# Mutating a minibinder against CutA

The target is the divalent-cation tolerance protein CutA from Acidobacteriota: MAELEPISLIVTSVGTETQAVEISEELVHRGLATCVNIVPCLRSIYRWKGKVCSDSEYLLLIKTRSALFQQVAEAIRELHSYELPEILEFSVTGAEENFHRWVVEMATGAFQTPDALEELPQYD

The starting binder has 93 residues: NERPVTVADLERMLQELREAAAGATDFEEVLAAAVKKFGKALKKFASQPDPEGAEPASPKSPKTNRKGQAKYFRARFMYLARKLGREYEERQQ

Folding the sequences together gives this model.
């Protein structure tokens, strides 16, 4: 059988369910991810400027082709409200073959933007 | 006509797109008009000085500089327009 491309689990966290759904839908509809799990009730404890902070969050578990990581990361950075969003990639060292094939086949990376949207100003 | 564009203005324009799309008989026309209006607002917003005290409270705080905020609202507009376009097409079938 043909060799399957590597796949990755990409992890990010967000402050609201609304944003979790928006990011997940955008990634899936753009062919940048096959599947996103949204896990509620995340408690995040972290250090910032000498203080320990605590936030309630949602965890996103994103399954896609490893080749799409940079595009996924950029999409997340753009849609994320946070100043410095958490975006981590984990290589999947083993997956059941049919599931692996499904991830590769659905994560096409192919997407067309409606012509009207190309007129919005760009920012770097 | 020279007043600053605010975050609230941008949020309101996203909601206006939702409302216009819900009643649309020609989504392409609705979207083209919305893109023109929102694009103009984004250009003005991005050119404005950063707010006083524009440093984030944490990495998990909202973006505070004007270009970062404009990029965020652009991405939200793109997401919403695509979502509403898909919903419109589903209604036509």
């Amino acid at each position: 059988m043909a060799e399957l491309e590597p796949i990755s689990l990409i992890v990010t966290s967000v402050g609201t369910e609304t944003q979790a759904v928006e990011i997940s839908e955008e990634l899936v509809h753009r062919g940048l991810a096959t599947c996103v799990n949204i896990v509620p009730c995340l408690r995040s404890i972290y250090r910032w400027k000498g203080k320990v902070c605590s936030d309630s969050e949602y965890l996103l578990l994103i399954k896609t082709r490893s080749a799409l990581f940079q595009q996924v990361a950029e999409a997340i950075r753009e849609l994320h409200s946070y100043e410095l969003p958490e975006i981590l990639e984990f290589s999947v060292t083993g997956a059941e073959e049919n599931f692996h094939r499904w991830v590769v086949e659905m994560a096409t990376g192919a997407f067309q933007t409606p012509d009207a949207l190309e007129e919005l100003p760009q920012y770097d | 006509n020279e007043r600053p564009v605010t975050v609230a203005d941008l949020e309101r324009m996203l909601q206006e797109l939702r409302e216009a799309a819900a009643g649309a008989t020609d989504f392409e026309e609705v979207l083209a008009a919305a893109v023109k209006k929102f694009g103009k607002a984004l250009k003005k917003f991005a050119s404005q000085p950063d707010p006083e005290g524009a440093e984030p409270a944490s990495p998990k705080s909202p973006k505070t500089n004007r270009k970062g905020q404009a990029k965020y609202f652009r991405a939200r507009f793109m997401y919403l327009a695509r979502k509403l376009g898909r919903e419109y097409e589903e209604r036509q079938q």

The binder's helices 2 and 3 meet the target's tail (F111 to Y123) and helical patches around E26 and L79, while a binder loop runs past target W48 and E83. All structures and effects on binding here are computed, not measured. Each round mutates the template, the best binder so far.

## Round 1

Q: In helix 3, binder R76 grazes target E22 and L79, and binder K83 forms a salt bridge with target E25. What do R76→M and K83→Y do?

A: The pair is predicted to diminish binding and is dropped. M76 rests on target L79, but Y83 finds no steady partner. Removing positive charges beside an acidic helix may be the cost, though neither mutation is tested alone.

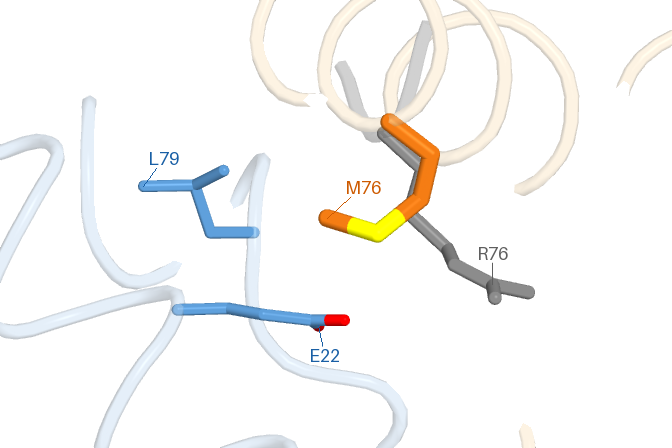
R76→M near target E22 and L79, with the old side chain gray, the new one orange and target residues blue. Each close-up shows one of several predicted models, with close polar atoms joined by dashes; only those that persist from model to model count as bonds in the text.

## Round 2

Q: Farther along helix 3, binder R86 lies against target H29 and hydrogen-bonds to it. How does R86→V fare?

A: It is predicted to be harmless but no gain, so the template stays. V86 makes no lasting contact, while binder R82 now touches H29. The original bond seems dispensable.

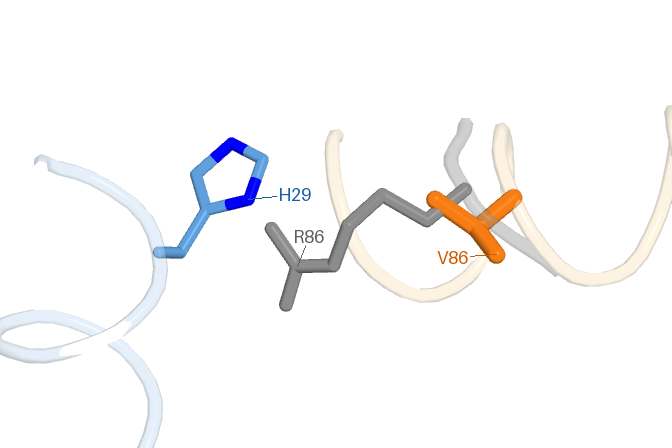
R86→V beside target H29.

## Round 3

Q: Binder A75 sits against target E78 and L79, and binder M78 against target L117 and L120. What follows from A75→P with M78→L?

A: The calculation strongly disfavors them, and both are discarded. It cannot place the binder reliably, so the new contacts are unknown. Proline lacks the backbone NH a helix needs and may disrupt helix 3, but leucine could share the blame.

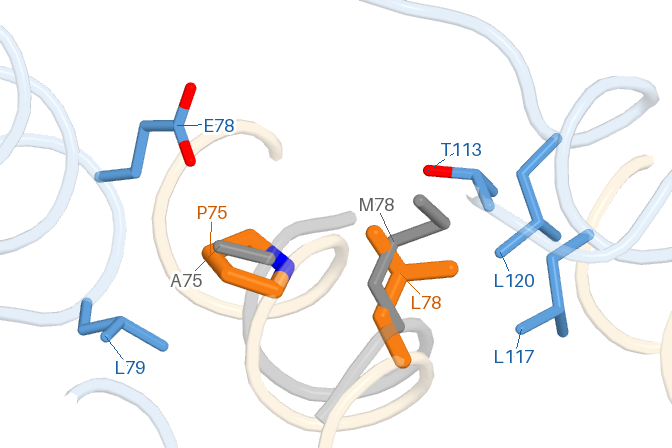
A75→P and M78→L with target E78, L79, L117 and L120.

## Round 4

Q: Binder V35, in helix 2, touches target A116, L117, E119 and L120; binder A70, in helix 3, touches target Y123. What about V35→L and A70→Y?

A: Predicted binding hardly moves, and neither is kept. L35 retains these partners except E119. Y70 lies along target P121 to Y123 and bonds to the P121 backbone, but binder L42 loses contacts with that stretch. Gains and losses may cancel.

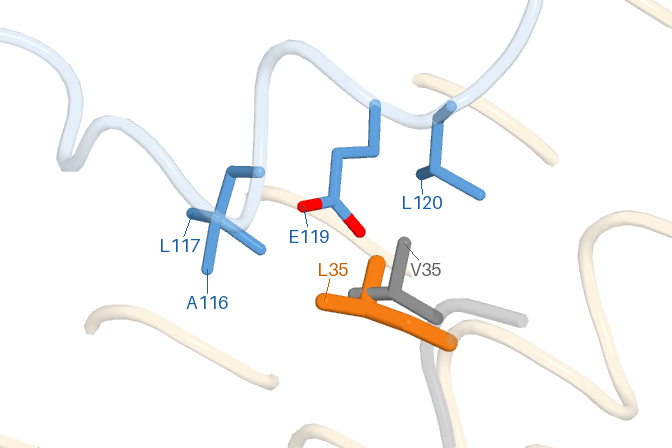
V35→L among target A116, L117, E119 and L120.

## Round 5

Q: Binder K43, in helix 2, leans on target P121. Does K43→R matter?

A: The calculation is indifferent, so K43 stays. Arginine leans on the same proline, suggesting that either long, positive side chain serves.

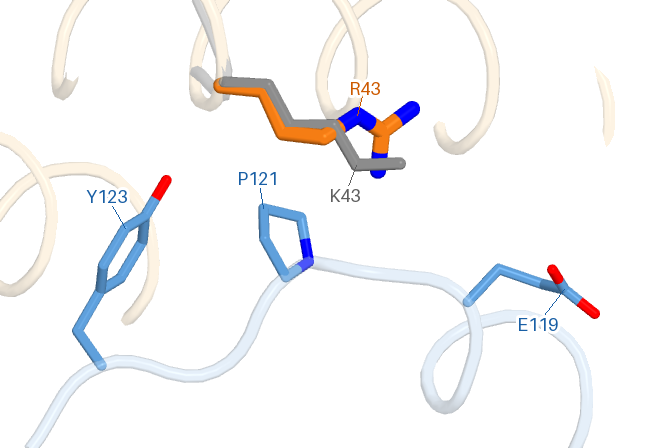
K43→R near target E119, P121 and Y123.

## Round 6

Q: In helix 3, binder R82 touches target F111 and forms a salt bridge with target E26, close to the like charge of target R30. What does R82→H do?

A: It is predicted to boost binding and enters the template. H82 hydrogen-bonds to target E26 and T113 and nestles against H29 and F111, while binder L31 gains target P114. A compact, mostly neutral ring probably links the target's helix and tail without being repelled by R30.

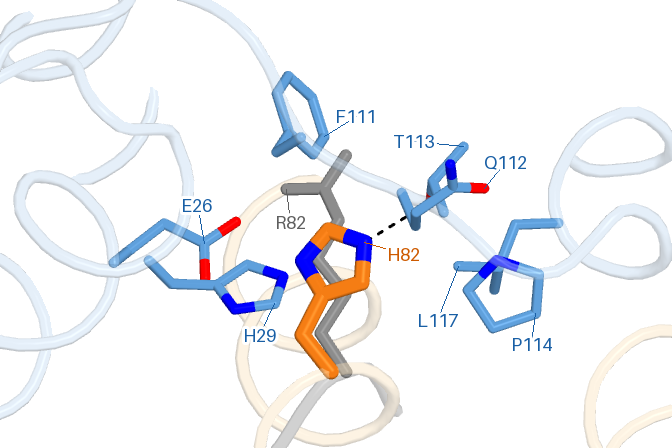
R82→H among target E26, H29, F111 and T113.

## Round 7

Q: Binder R18, in helix 1, has no steady contact with the target. What is the effect of R18→E?

A: The mutation is predicted to be harmful and is set aside. E18 has no stable partner either, but binder K83 loses its salt bridge to target E25. Direct contacts at position 18 explain nothing; added negative charge may suit this acidic surface poorly.

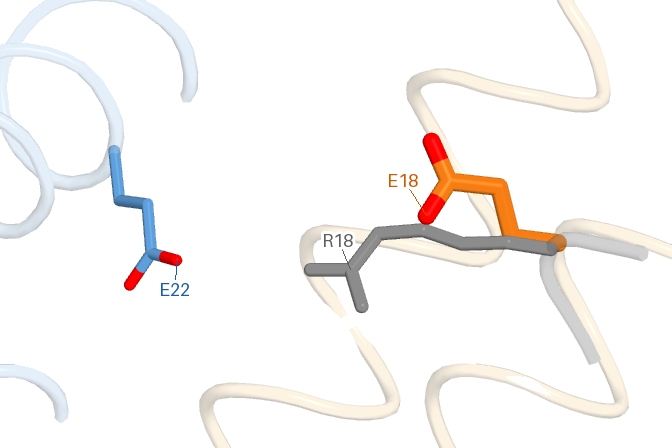
R18→E with target E22.

## Round 8

Q: Binder K63, in the loop, bonds to the backbone of target R77, H80 and S81, and binder H82 links target E26 and T113. How do K63→Y and H82→R fare?

A: Predicted binding diminishes sharply, and the template is unchanged. Y63 keeps the backbone bond to target S81 but loses those to R77 and H80, at a helix end where lysine's charge should be welcome. R82 again pairs with target E26, near R30, and gives up T113. Round 6 suggests that this reversal explains some of the loss.

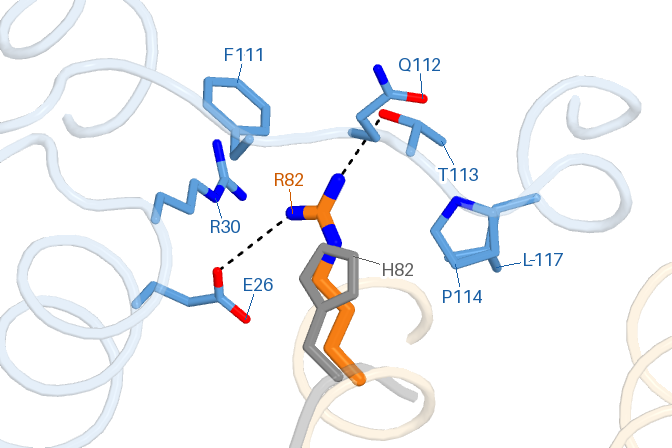
H82→R near target E26, R30, F111 and T113.

## Round 9

Q: The backbone of binder A57, in the loop, bonds to target W48, and binder Y72, in helix 3, lies against target L79, H80 and S81. What comes of A57→K and Y72→H?

A: The calculation favors the pair, and both join the template. K57 keeps the same backbone bond. H72 hydrogen-bonds to the backbone of target E78, L79 and H80, plausibly satisfying exposed carbonyls where that helix ends. This points to histidine, although its contribution is not isolated.

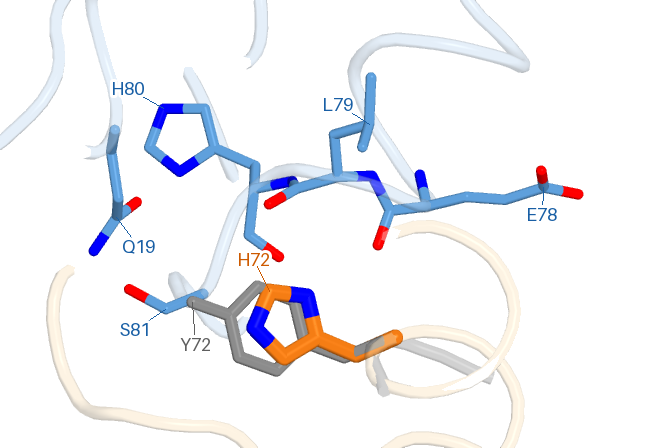
Y72→H beside target E78, L79, H80 and S81.

## Round 10

Q: In the loop, binder P56 rests on target E83. What happens with P56→Y?

A: This mutation is disfavored by the calculation, so proline remains. Y56 touches target W48 as well as E83, but binder H82 no longer packs against target T113. The bulky ring may nudge the binder out of position, though the local contacts show no clear problem.

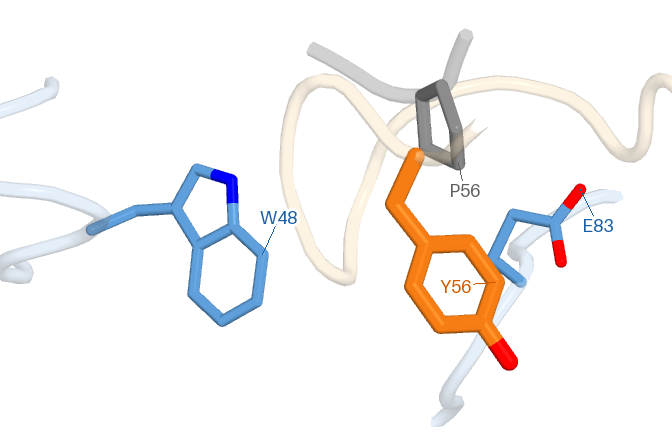
P56→Y near target W48 and E83.

## Round 11

Q: Binder Y79, in helix 3, lies over target E22 and E26 and hydrogen-bonds to target E25. What does Y79→F change?

A: It is predicted to be very harmful and is not adopted. F79 covers the same glutamates but cannot bond to E25, and binder H82 loses target T113. Only a hydroxyl has gone, so that group probably anchors the ring on this acidic patch.

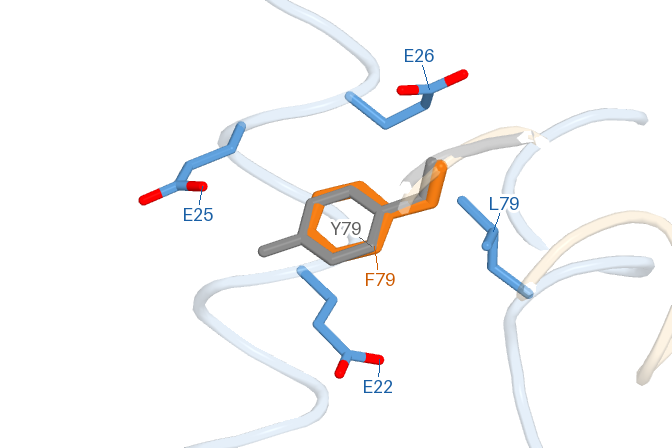
Y79→F with target E22, E25 and E26.

## Round 12

Q: In helix 3, binder K71 touches target Y123, while binder R74 lies against target L120 and Y123 and bonds to the backbone of target P121. What about K71→I with R74→T?

A: Together they are predicted to diminish binding, and both are dropped. I71 adds contact with target E78, but T74 reaches only L120, and binder L42 lets go of Y123. A looser hold on the tail is a likely cause, though the mutations cannot be judged separately.

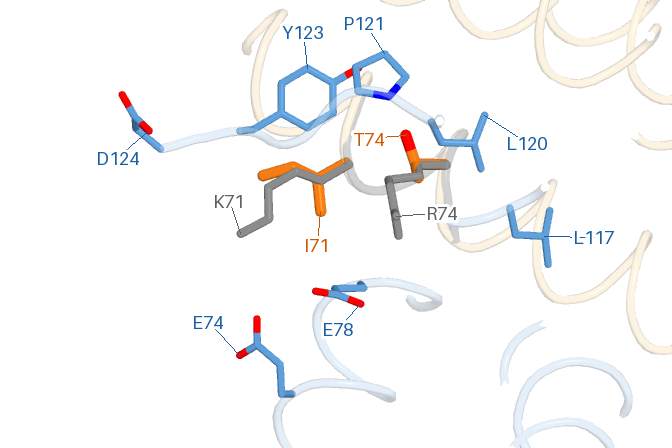
K71→I and R74→T near target E78, L120, P121 and Y123.

## Round 13

Q: Binder K67, in helix 3, touches target Y123, and binder R74 holds target L120, P121 and Y123. How do K67→Q and R74→E fare?

A: The calculation disfavors this pair, leaving the template as it is. Q67 only brushes Y123, and E74 keeps Y123 alone. Glutamate cannot donate arginine's hydrogen bond, and both mutations remove positive charge near an acidic tail, so either may contribute.

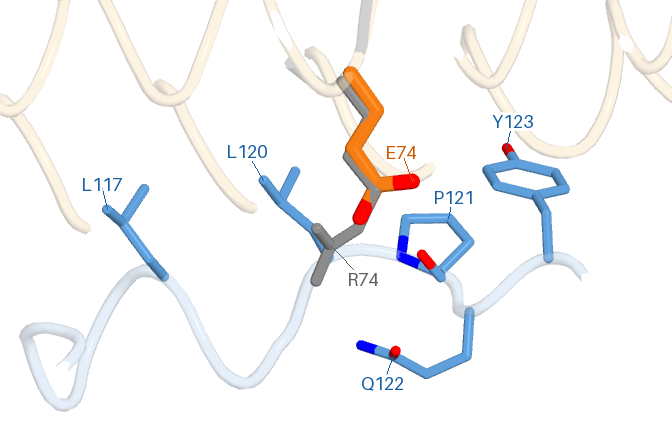
R74→E with target L120, P121 and Y123.

## Round 14

Q: Binder P56 still rests on target E83. What does P56→E do?

A: The swap is predicted to be harmless, without benefit, and is not kept. E56 trades E83 for a salt bridge with target K49, while binder K57 loses its bond to target W48. These may offset each other; proline itself appears unnecessary, despite the result with tyrosine.

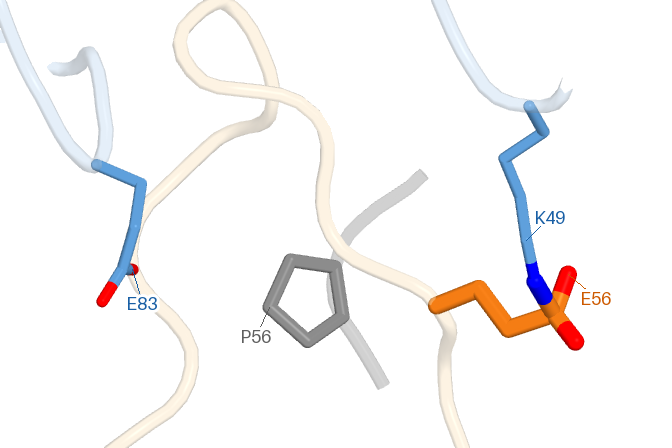
P56→E near target K49 and E83.

## Round 15

Q: Binder R74 packs between target L120 and Y123 while bonding to the P121 backbone. What is the outcome of R74→F?

A: A large drop in binding is predicted, so arginine stays. F74 still touches L120 and Y123, but the bond is gone, and binder L42 and K43 lose target P121. Threonine, glutamate and phenylalanine all lack this bond and the positive charge, suggesting that packing alone is insufficient.

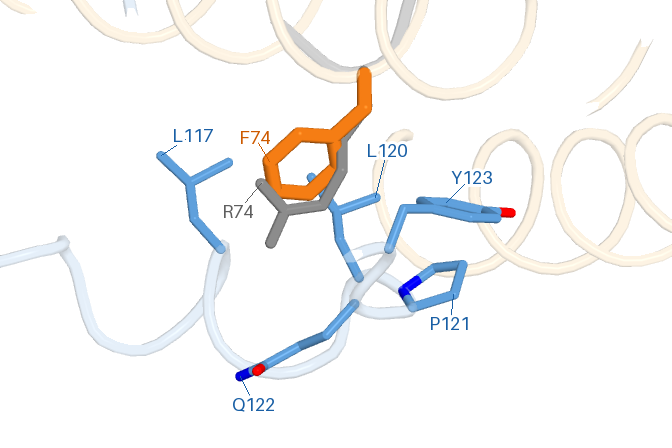
R74→F among target L120, P121 and Y123.

## Round 16

Q: Binder K63 bonds to the backbone of target R77, H80, S81 and Y82, and binder H72 to that of target E78, L79 and H80. What do K63→H and H72→F do?

A: They are strongly disfavored by the calculation, and neither is retained. H63 bonds to target H80, S81 and E83 but loses R77 and Y82. F72 touches target Q19 and L79 to S81, yet its ring cannot donate hydrogen bonds. Poorer capping of the target's helix end may be responsible, through either mutation or both.

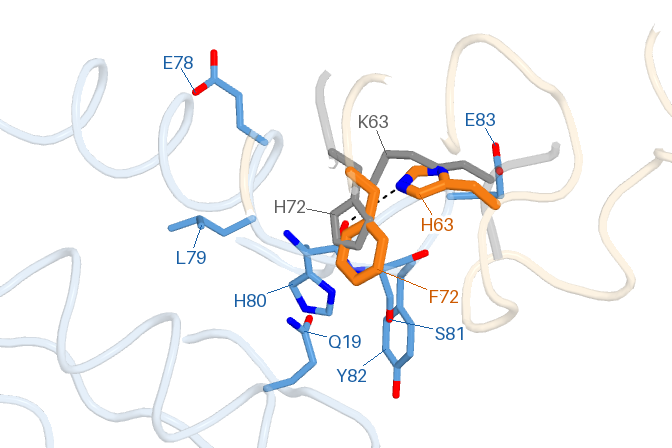
K63→H and H72→F around target E78 to E83.

## What this target wants

The best design is the template from round 9, carrying A57→K, Y72→H and R82→H: NERPVTVADLERMLQELREAAAGATDFEEVLAAAVKKFGKALKKFASQPDPEGAEPKSPKSPKTNRKGQAKHFRARFMYLAHKLGREYEERQQ

The calculation favors it by a wide margin over the start and models its interface confidently.

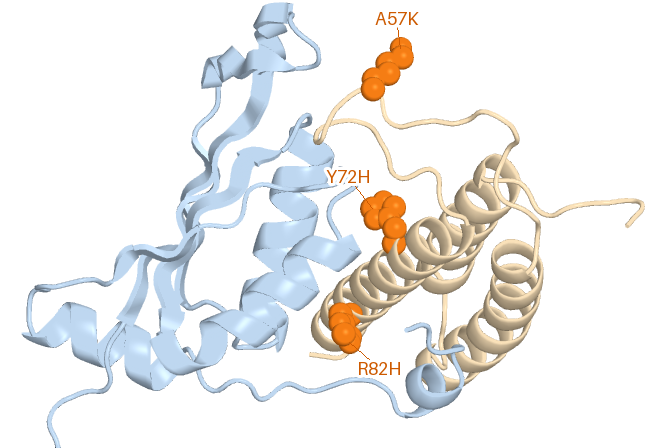
The final complex, with the target pale blue, the binder pale orange and the mutated side chains as orange spheres.

The predictions favor well-placed hydrogen-bond donors. Single mutations give the clearest evidence: binder Y79 offers a hydroxyl to target E25, binder H82 links target E26 and T113, and binder R74 reaches the backbone of target P121. Paired mutations suggest keeping binder K63 and H72 against the backbone around target H80.

In the model, binder L31, V35, L42, F77 and M78 give the target's tail a hydrophobic bed, and binder P59 and S61 pair with the backbone at target E83 and L84, though most of these positions go untested. Binder positions 43 and 86 tolerate the substitutions tried, and 56 accepts glutamate but not tyrosine.

The predictions argue against phenylalanine at binder 74 or 79, arginine at 82 and glutamate at 18. Less certainly, they also warn against proline within helix 3 and against removing positive charges that face the target's acidic patches.